# Editing a nanobody against a tyrosine-type recombinase/integrase

The target is a tyrosine-type recombinase/integrase from Iocasia fonsfrigidae.

Target sequence: MFCVNKKLGLRYYSLNEIKKVIQITQNLKHKTILVFIYSSGLRVSEVVKIKMNHIDIERKMLRVPQGKGKKDRYTILSDTALLYLRAYRSKYKIYEWLFPGRGEKHLSVRSVQKIFKKAVSKGI

Starting nanobody, numbered sequentially along the chain: QVQLQESGGGLVQAGGSLRLSCAASGSKRSNLDMGWYRQAPGKQREFVAISIKNMIYNAGSVKGRFTISRDNAKNTVYLQMNSLEPEDTAVYYCNVDKHNPDYWGQGTQVTVSA

Modelled complex:
């Protein structure tokens, strides 16, 4: 059982509830974001800052930079995350940020929180 | 080095069905990450479907009509295409996702007549 507590500003959810939220999300970009958060235990502030060069597809690893003066942490990319990453990369052009926002900036934390809140309201 | 052989393309009338096959050779590993793409005349290559282990994902444009499946023992993936429409006319390419670079087949032509 995997729980996503406080990372998304959301309450405690069971594995099945989170899977249902992901299943009902239609937008591929949004679904990929949710899968990354869920399967790799990422904070919302971390997922929005992912770049392609942080991902090692062969080793199935994601490097998560921790900020100035702190050592990077690494987490595993599940096969489900890799499936959605492959589908996402096939549909969207990736420049600097894996999940772009407006202009050349990364997606905002607020936008991700809205995506999750909307999905929760529809499926839970 | 992986080599890919697509087959099963051809000419079919609208509403018809085709089943594409793609066999991968040159790899001792089973369970390759394989998928299908297509390129219509004058358009960019388009993602169709992917299979990773026992998981699949189909593009929204073909959801409900196309189904990817696989035989891991043979390193072969299939694309069952039903309810074909003229806009499905394209060269269909098989792909194996490797870390550097991806491997592509030569493609198989699918032509859907009205």

The structures and binding effects described here, however plausible, are computed predictions and have not been measured.

1. Y57P puts proline in place of a tyrosine in the binder's CDR2 that lies against target residues L28, L83, Y84 and A87. The variant is predicted to bind worse than the starting design, which remains the parent sequence, meaning the best so far and the base for the next edit. No reliable binding pose emerges, but proline probably cannot cover the helical surface that the aromatic ring does.

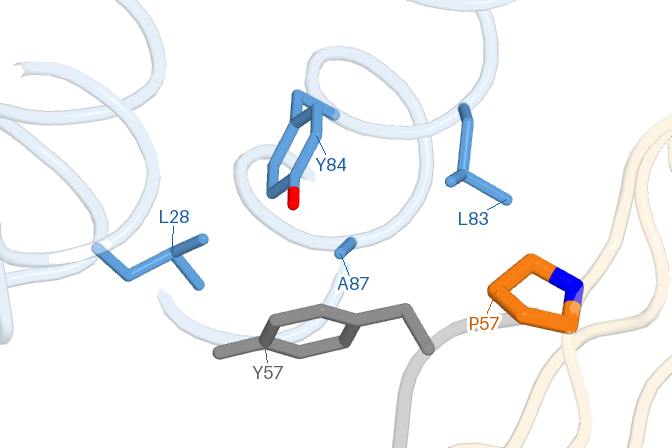
Y57P laid onto the parent's pose, with the old side chain in gray, the new one in orange and target L28, L83, Y84 and A87 in blue. Here and below, any dashes link polar atoms that lie close in one sampled model; only those that persist from model to model count as bonds in the text.

2. D102P removes a CDR3 aspartate that forms a salt bridge with target R86. The edit produces about the same predicted binding, and the parent sequence stays. Proline makes no lasting contact with the target. The loss may be tolerable because binder D97 also pairs with R86.

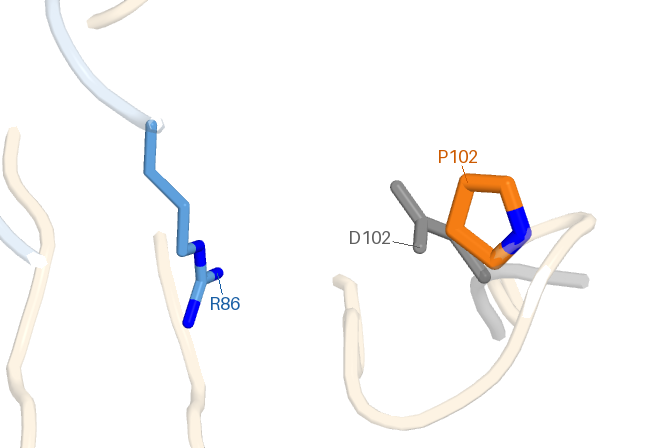
D102P beside target R86.

3. M55T swaps threonine for a CDR2 methionine that rests on target D79 and T80. This variant is expected to be a weaker binder than the parent sequence and is dropped. Its placement on the target is uncertain, though a short, polar side chain plausibly fills this space less well.

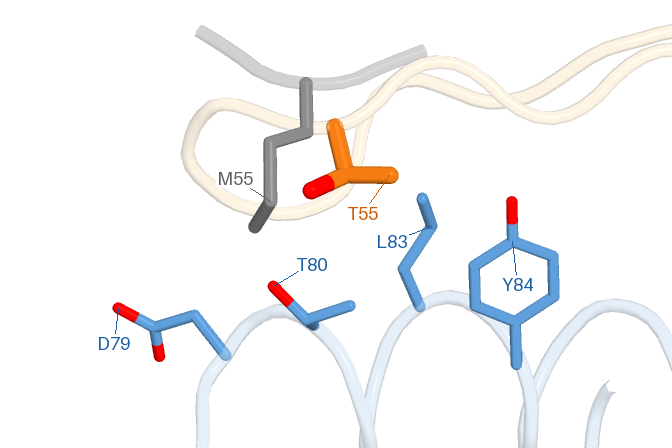
M55T laid onto the parent's pose, with target D79, T80, L83 and Y84.

4. Y57V replaces the binder tyrosine spanning target L28, L83, Y84 and A87 with valine. The change is computed to reduce affinity and is not kept. There is no dependable pose to inspect, but the result suggests that a small hydrophobic group cannot stand in for the ring.

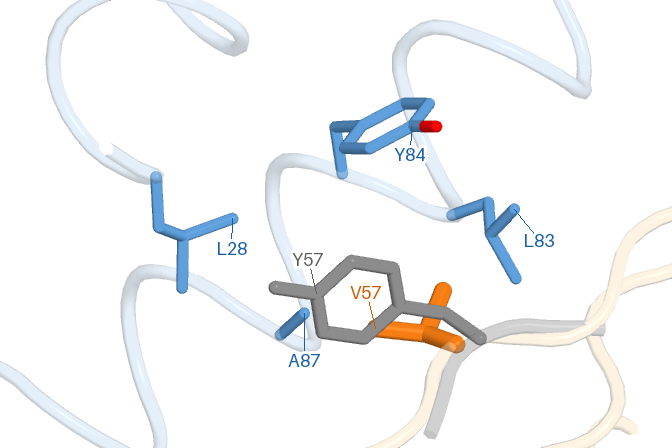
Y57V laid onto the parent's pose, with target L28, L83, Y84 and A87.

5. K53G removes a CDR2 lysine that forms a salt bridge with target D79 while sitting near the like charge of target K60. The variant is predicted to bind worse, so lysine stays. The complex is not modelled with confidence. Pairing with D79 is probably worth more than any relief from repulsion, and glycine may also loosen the loop.

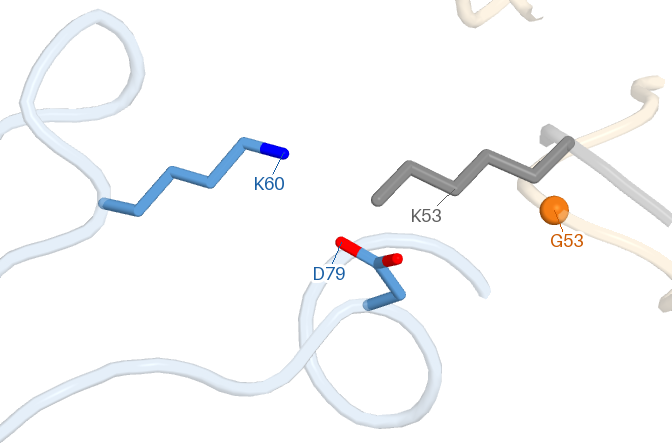
K53G with target K60 and D79.

6. D97F puts phenylalanine in place of a CDR3 aspartate that lies against target R86 and pairs with its charge. Modelled binding is roughly equivalent, and the parent sequence is unchanged. The ring still touches R86, so packing against the arginine may make up for the lost salt bridge.

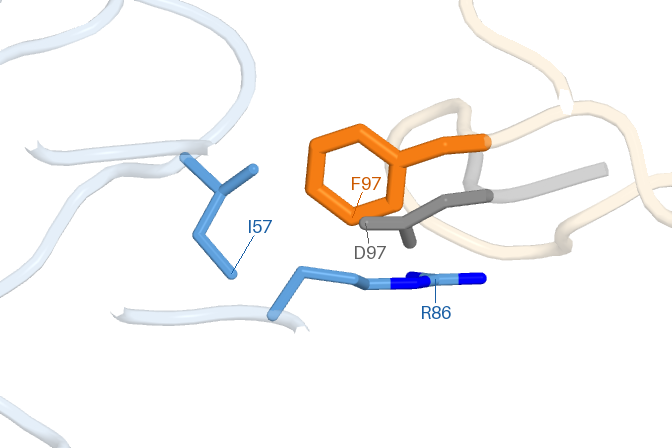
D97F with target I57 and R86.

7. M55L exchanges the binder methionine on target D79 and T80 for leucine. The variant is a stronger predicted binder and becomes the parent sequence. Leucine touches the same two residues, and binder F47 gains contact with target K91. Unlike threonine, leucine preserves methionine's hydrophobic bulk, and its lower flexibility may make it easier to settle into place.

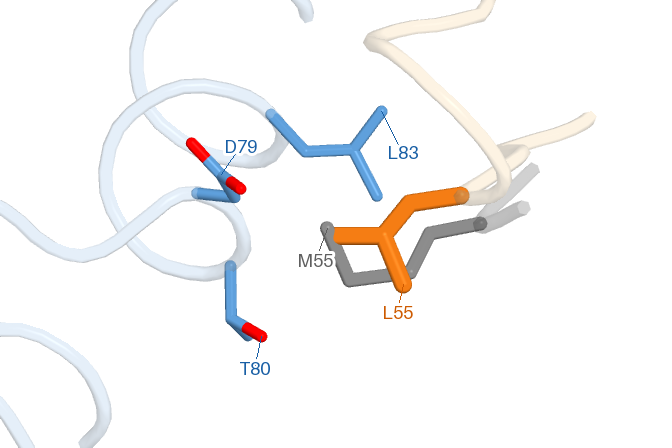
M55L with target D79, T80 and L83.

8. N100W introduces tryptophan at a CDR3 asparagine that has no consistent contact with the target. Computed affinity falls sharply, and the edit is discarded. No trustworthy pose is found, and the contacts do not explain the loss. The large ring might disturb the shape of the loop.

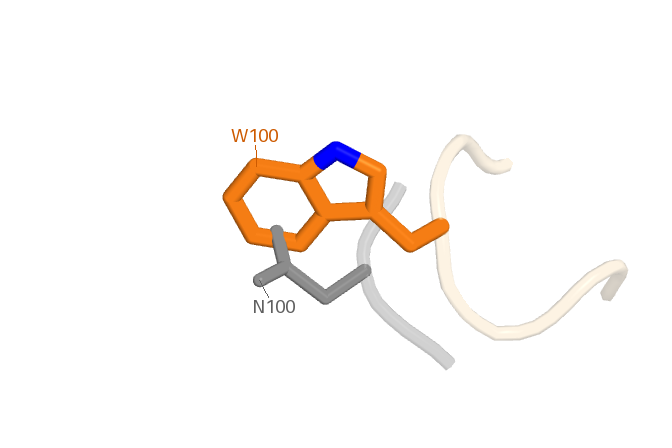
N100W, with no target residue close enough to be drawn.

9. D97Q replaces the binder aspartate paired with target R86 with the longer, neutral glutamine. The variant is predicted to bind better and becomes the parent sequence, carrying M55L with it. Q97 hydrogen-bonds to R86 and lies against both it and target I57. Salt bridges appear between binder D33 and target K60 and between binder K98 and target E58, while some contacts with target A87, S90 and K91 disappear. The gain may come from closer engagement with the target loop that holds I57, E58 and K60.

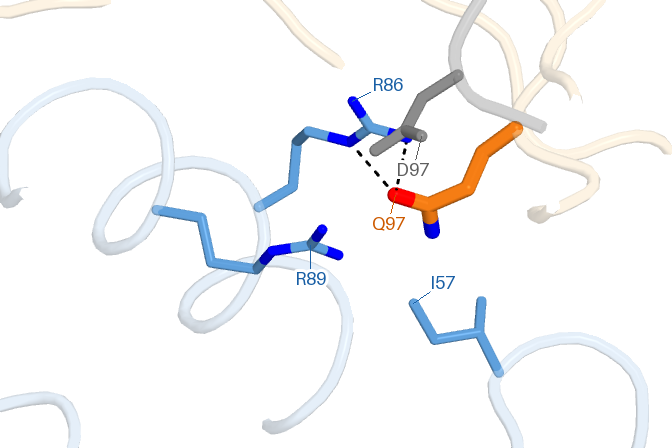
D97Q with target I57, R86 and R89.

10. K53G, now made in the updated parent sequence, removes the binder lysine paired with target D79. It produces much looser predicted binding and is set aside. Glycine only grazes D79, and binder F47 loses contact with target A87. The lysine's reach and charge both seem to matter.

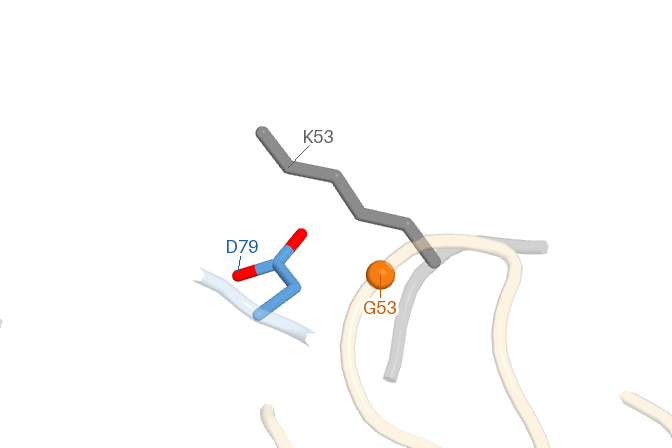
K53G beside target D79.

11. N100W is also made in this background, where the binder asparagine still has no regular partner on the target. The variant is expected to be a far weaker binder than the parent sequence and is dropped. Again the pose is uncertain and the contacts offer no explanation. Lying outside the contact surface apparently does not make a position free to change.

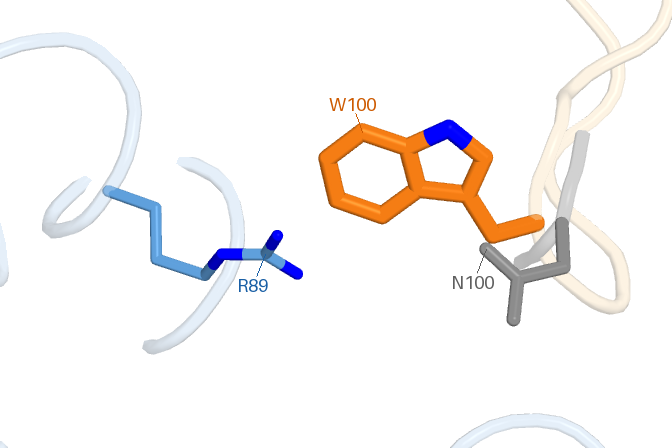
N100W laid onto the parent's pose, with target R89.

12. Q97W puts tryptophan in place of the binder glutamine that touches target I57 and hydrogen-bonds to target R86. The change lowers modelled affinity, so glutamine stays. Tryptophan lies against target I57, L82, L85 and R86, and binder Y37 and N95 gain hydrogen bonds to target S90 and R86, respectively. These additions do not account for the decline. Perhaps the bulky ring fits less comfortably than a slim, polar amide.

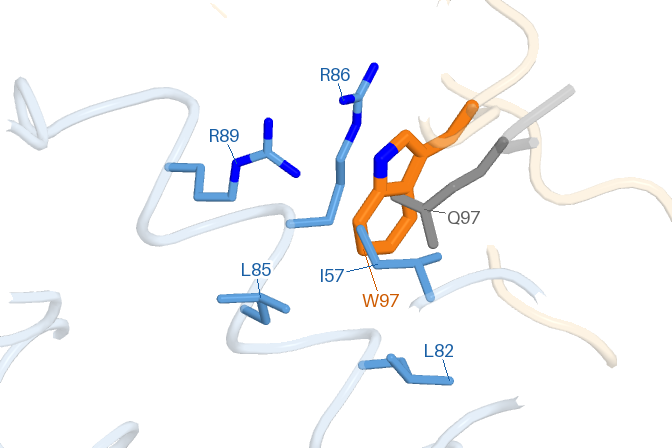
Q97W with target I57, L82, L85, R86 and R89.

13. D102G removes the binder aspartate that forms a salt bridge with target R86. The variant is predicted to bind worse and is not kept. Glycine has no stable target contact, binder Q97 loses its contact with target I57 and its hydrogen bond to R86, and binder D33 parts from target K60. New hydrogen bonds from binder N95 and H99 seem not to compensate. With position 97 now neutral, D102's charge may matter more than it did when proline was tried.

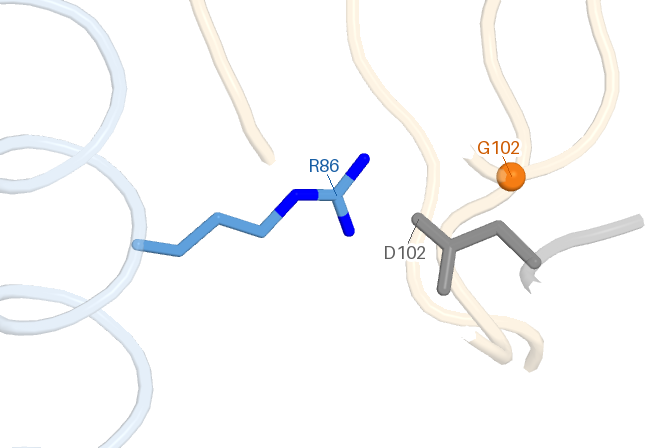
D102G beside target R86.

14. D102T replaces the same binder aspartate, the partner of target R86, with threonine. It produces looser computed binding, and the parent sequence stands. Threonine does not hold on to the target, binder Y37 loses its hydrogen bond to R86, and binder D33 and Q97 let go of target K60 and I57, although binder L55 and H99 gain contacts. Similar results for glycine and threonine point to the missing charge as the likely cause.

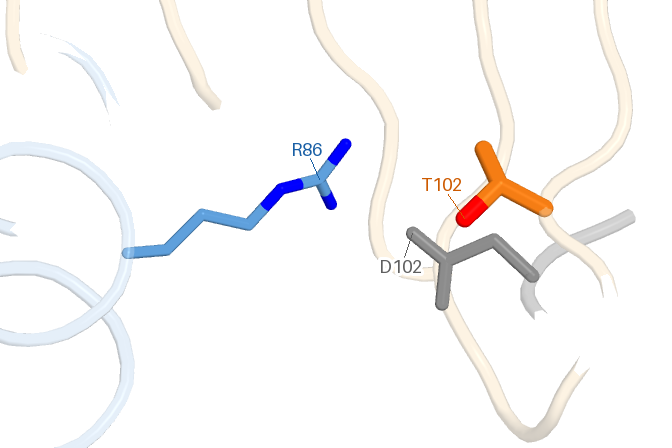
D102T beside target R86.

15. Y57I substitutes isoleucine for the binder tyrosine, which now rests on target L83, Y84 and A87. This variant is a much weaker predicted binder and is discarded. The nanobody adopts a different pose, with the isoleucine against target L28, A87 and K91. The ring's fit over L83 and Y84 probably helps set the binder's orientation.

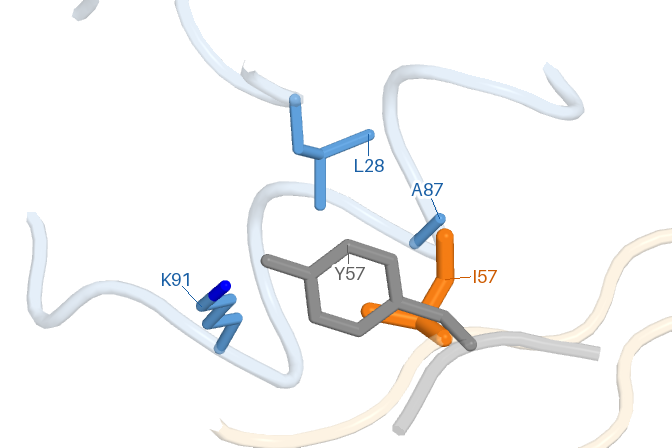
Y57I with the parent binder laid onto the new pose, showing target L28, A87 and K91.

16. Y57R places arginine where the binder tyrosine meets target L83, Y84 and A87. The edit greatly reduces predicted affinity, so tyrosine stays. No convincing pose results. Arginine has the length to reach this largely nonpolar patch, but its charge is probably costly to bury there.

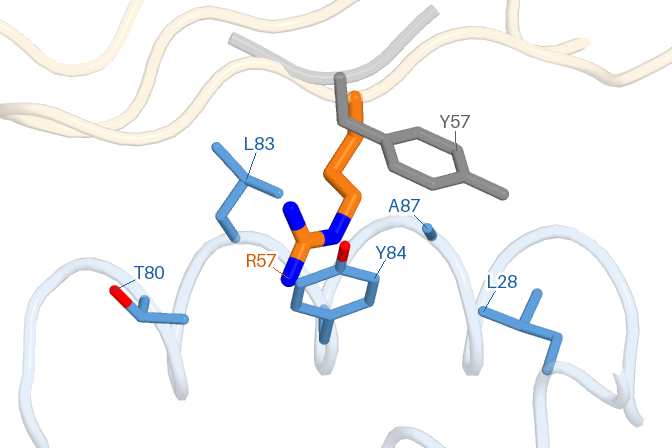
Y57R laid onto the parent's pose, with target L28, T80, L83, Y84 and A87.

17. H99G removes a CDR3 histidine that leans on target I57. The variant is predicted to bind better and becomes the parent sequence. Glycine hardly reaches I57, but neighbouring binder K98 gains a backbone-to-backbone hydrogen bond with target E58. Binder Q97 releases target R86, and binder F47 leaves target A87. Glycine's small size and flexibility may let CDR3 lie closer along the target loop.

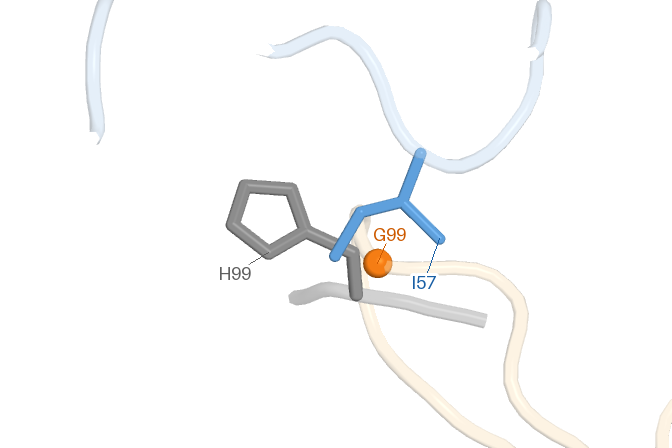
H99G beside target I57.

18. I52V trims one carbon from a CDR2 isoleucine nestled against target D79, L82 and L83. It produces far looser modelled binding and is not kept. Valine touches the same residues, but the surroundings shift. Binder D33 loses its salt bridge to target K60, binder K53 approaches that like charge, and binder Y37 and F47 lose contacts with target R86, with Y37 bonding to target S90 instead. Isoleucine's extra bulk may be what seats the rest of the interface.

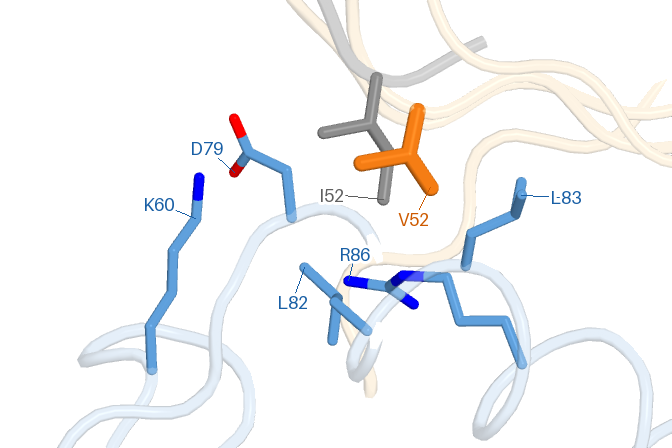
I52V with target K60, D79, L82, L83 and R86.

The best design overall is variant 17, which combines M55L, D97Q and H99G. It is predicted to bind far better than the starting nanobody, and its interface is modelled with confidence.

Final sequence: QVQLQESGGGLVQAGGSLRLSCAASGSKRSNLDMGWYRQAPGKQREFVAISIKNLIYNAGSVKGRFTISRDNAKNTVYLQMNSLEPEDTAVYYCNVQKGNPDYWGQGTQVTVSA

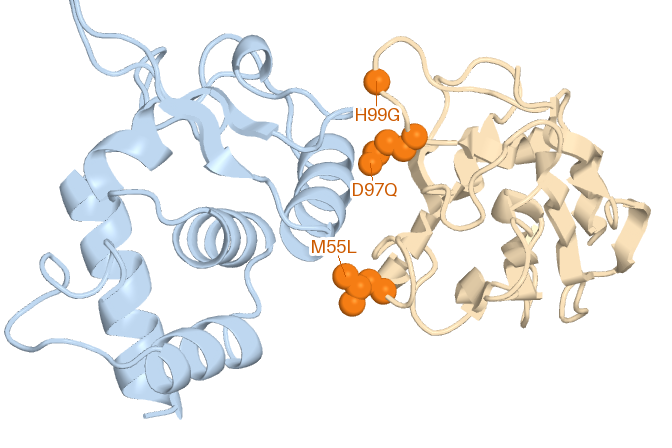
The whole final complex, with the target in pale blue, the binder in pale orange and the side chains that differ from the start as orange spheres.

Against this target's helical surface, the predictions favor a closely fitted, mostly hydrophobic CDR2. That means binder tyrosine at 57 over target L83, Y84 and A87, leucine at 55 on target D79, T80 and L83, isoleucine at 52 against target D79, L82 and L83, and lysine at 53 to pair with D79. Binder Y37, F47 and I50 surround target R86, though no edit tests them.

Against the target's loop, they favor polar partners and a close backbone approach. Binder Q97 touches target I57, binder K98 and D33 pair with target E58 and K60, and glycine at binder position 99 seems to give the backbones room to meet. Aspartate at binder position 102 is favored once 97 is glutamine, although its salt bridge is not among the final design's modelled contacts.

The predictions argue against giving up the binder's ring at 57, putting smaller side chains at 52 or 55, removing the charge at 53, or placing tryptophan at 97 or 100, even where a larger side chain touches more of the target.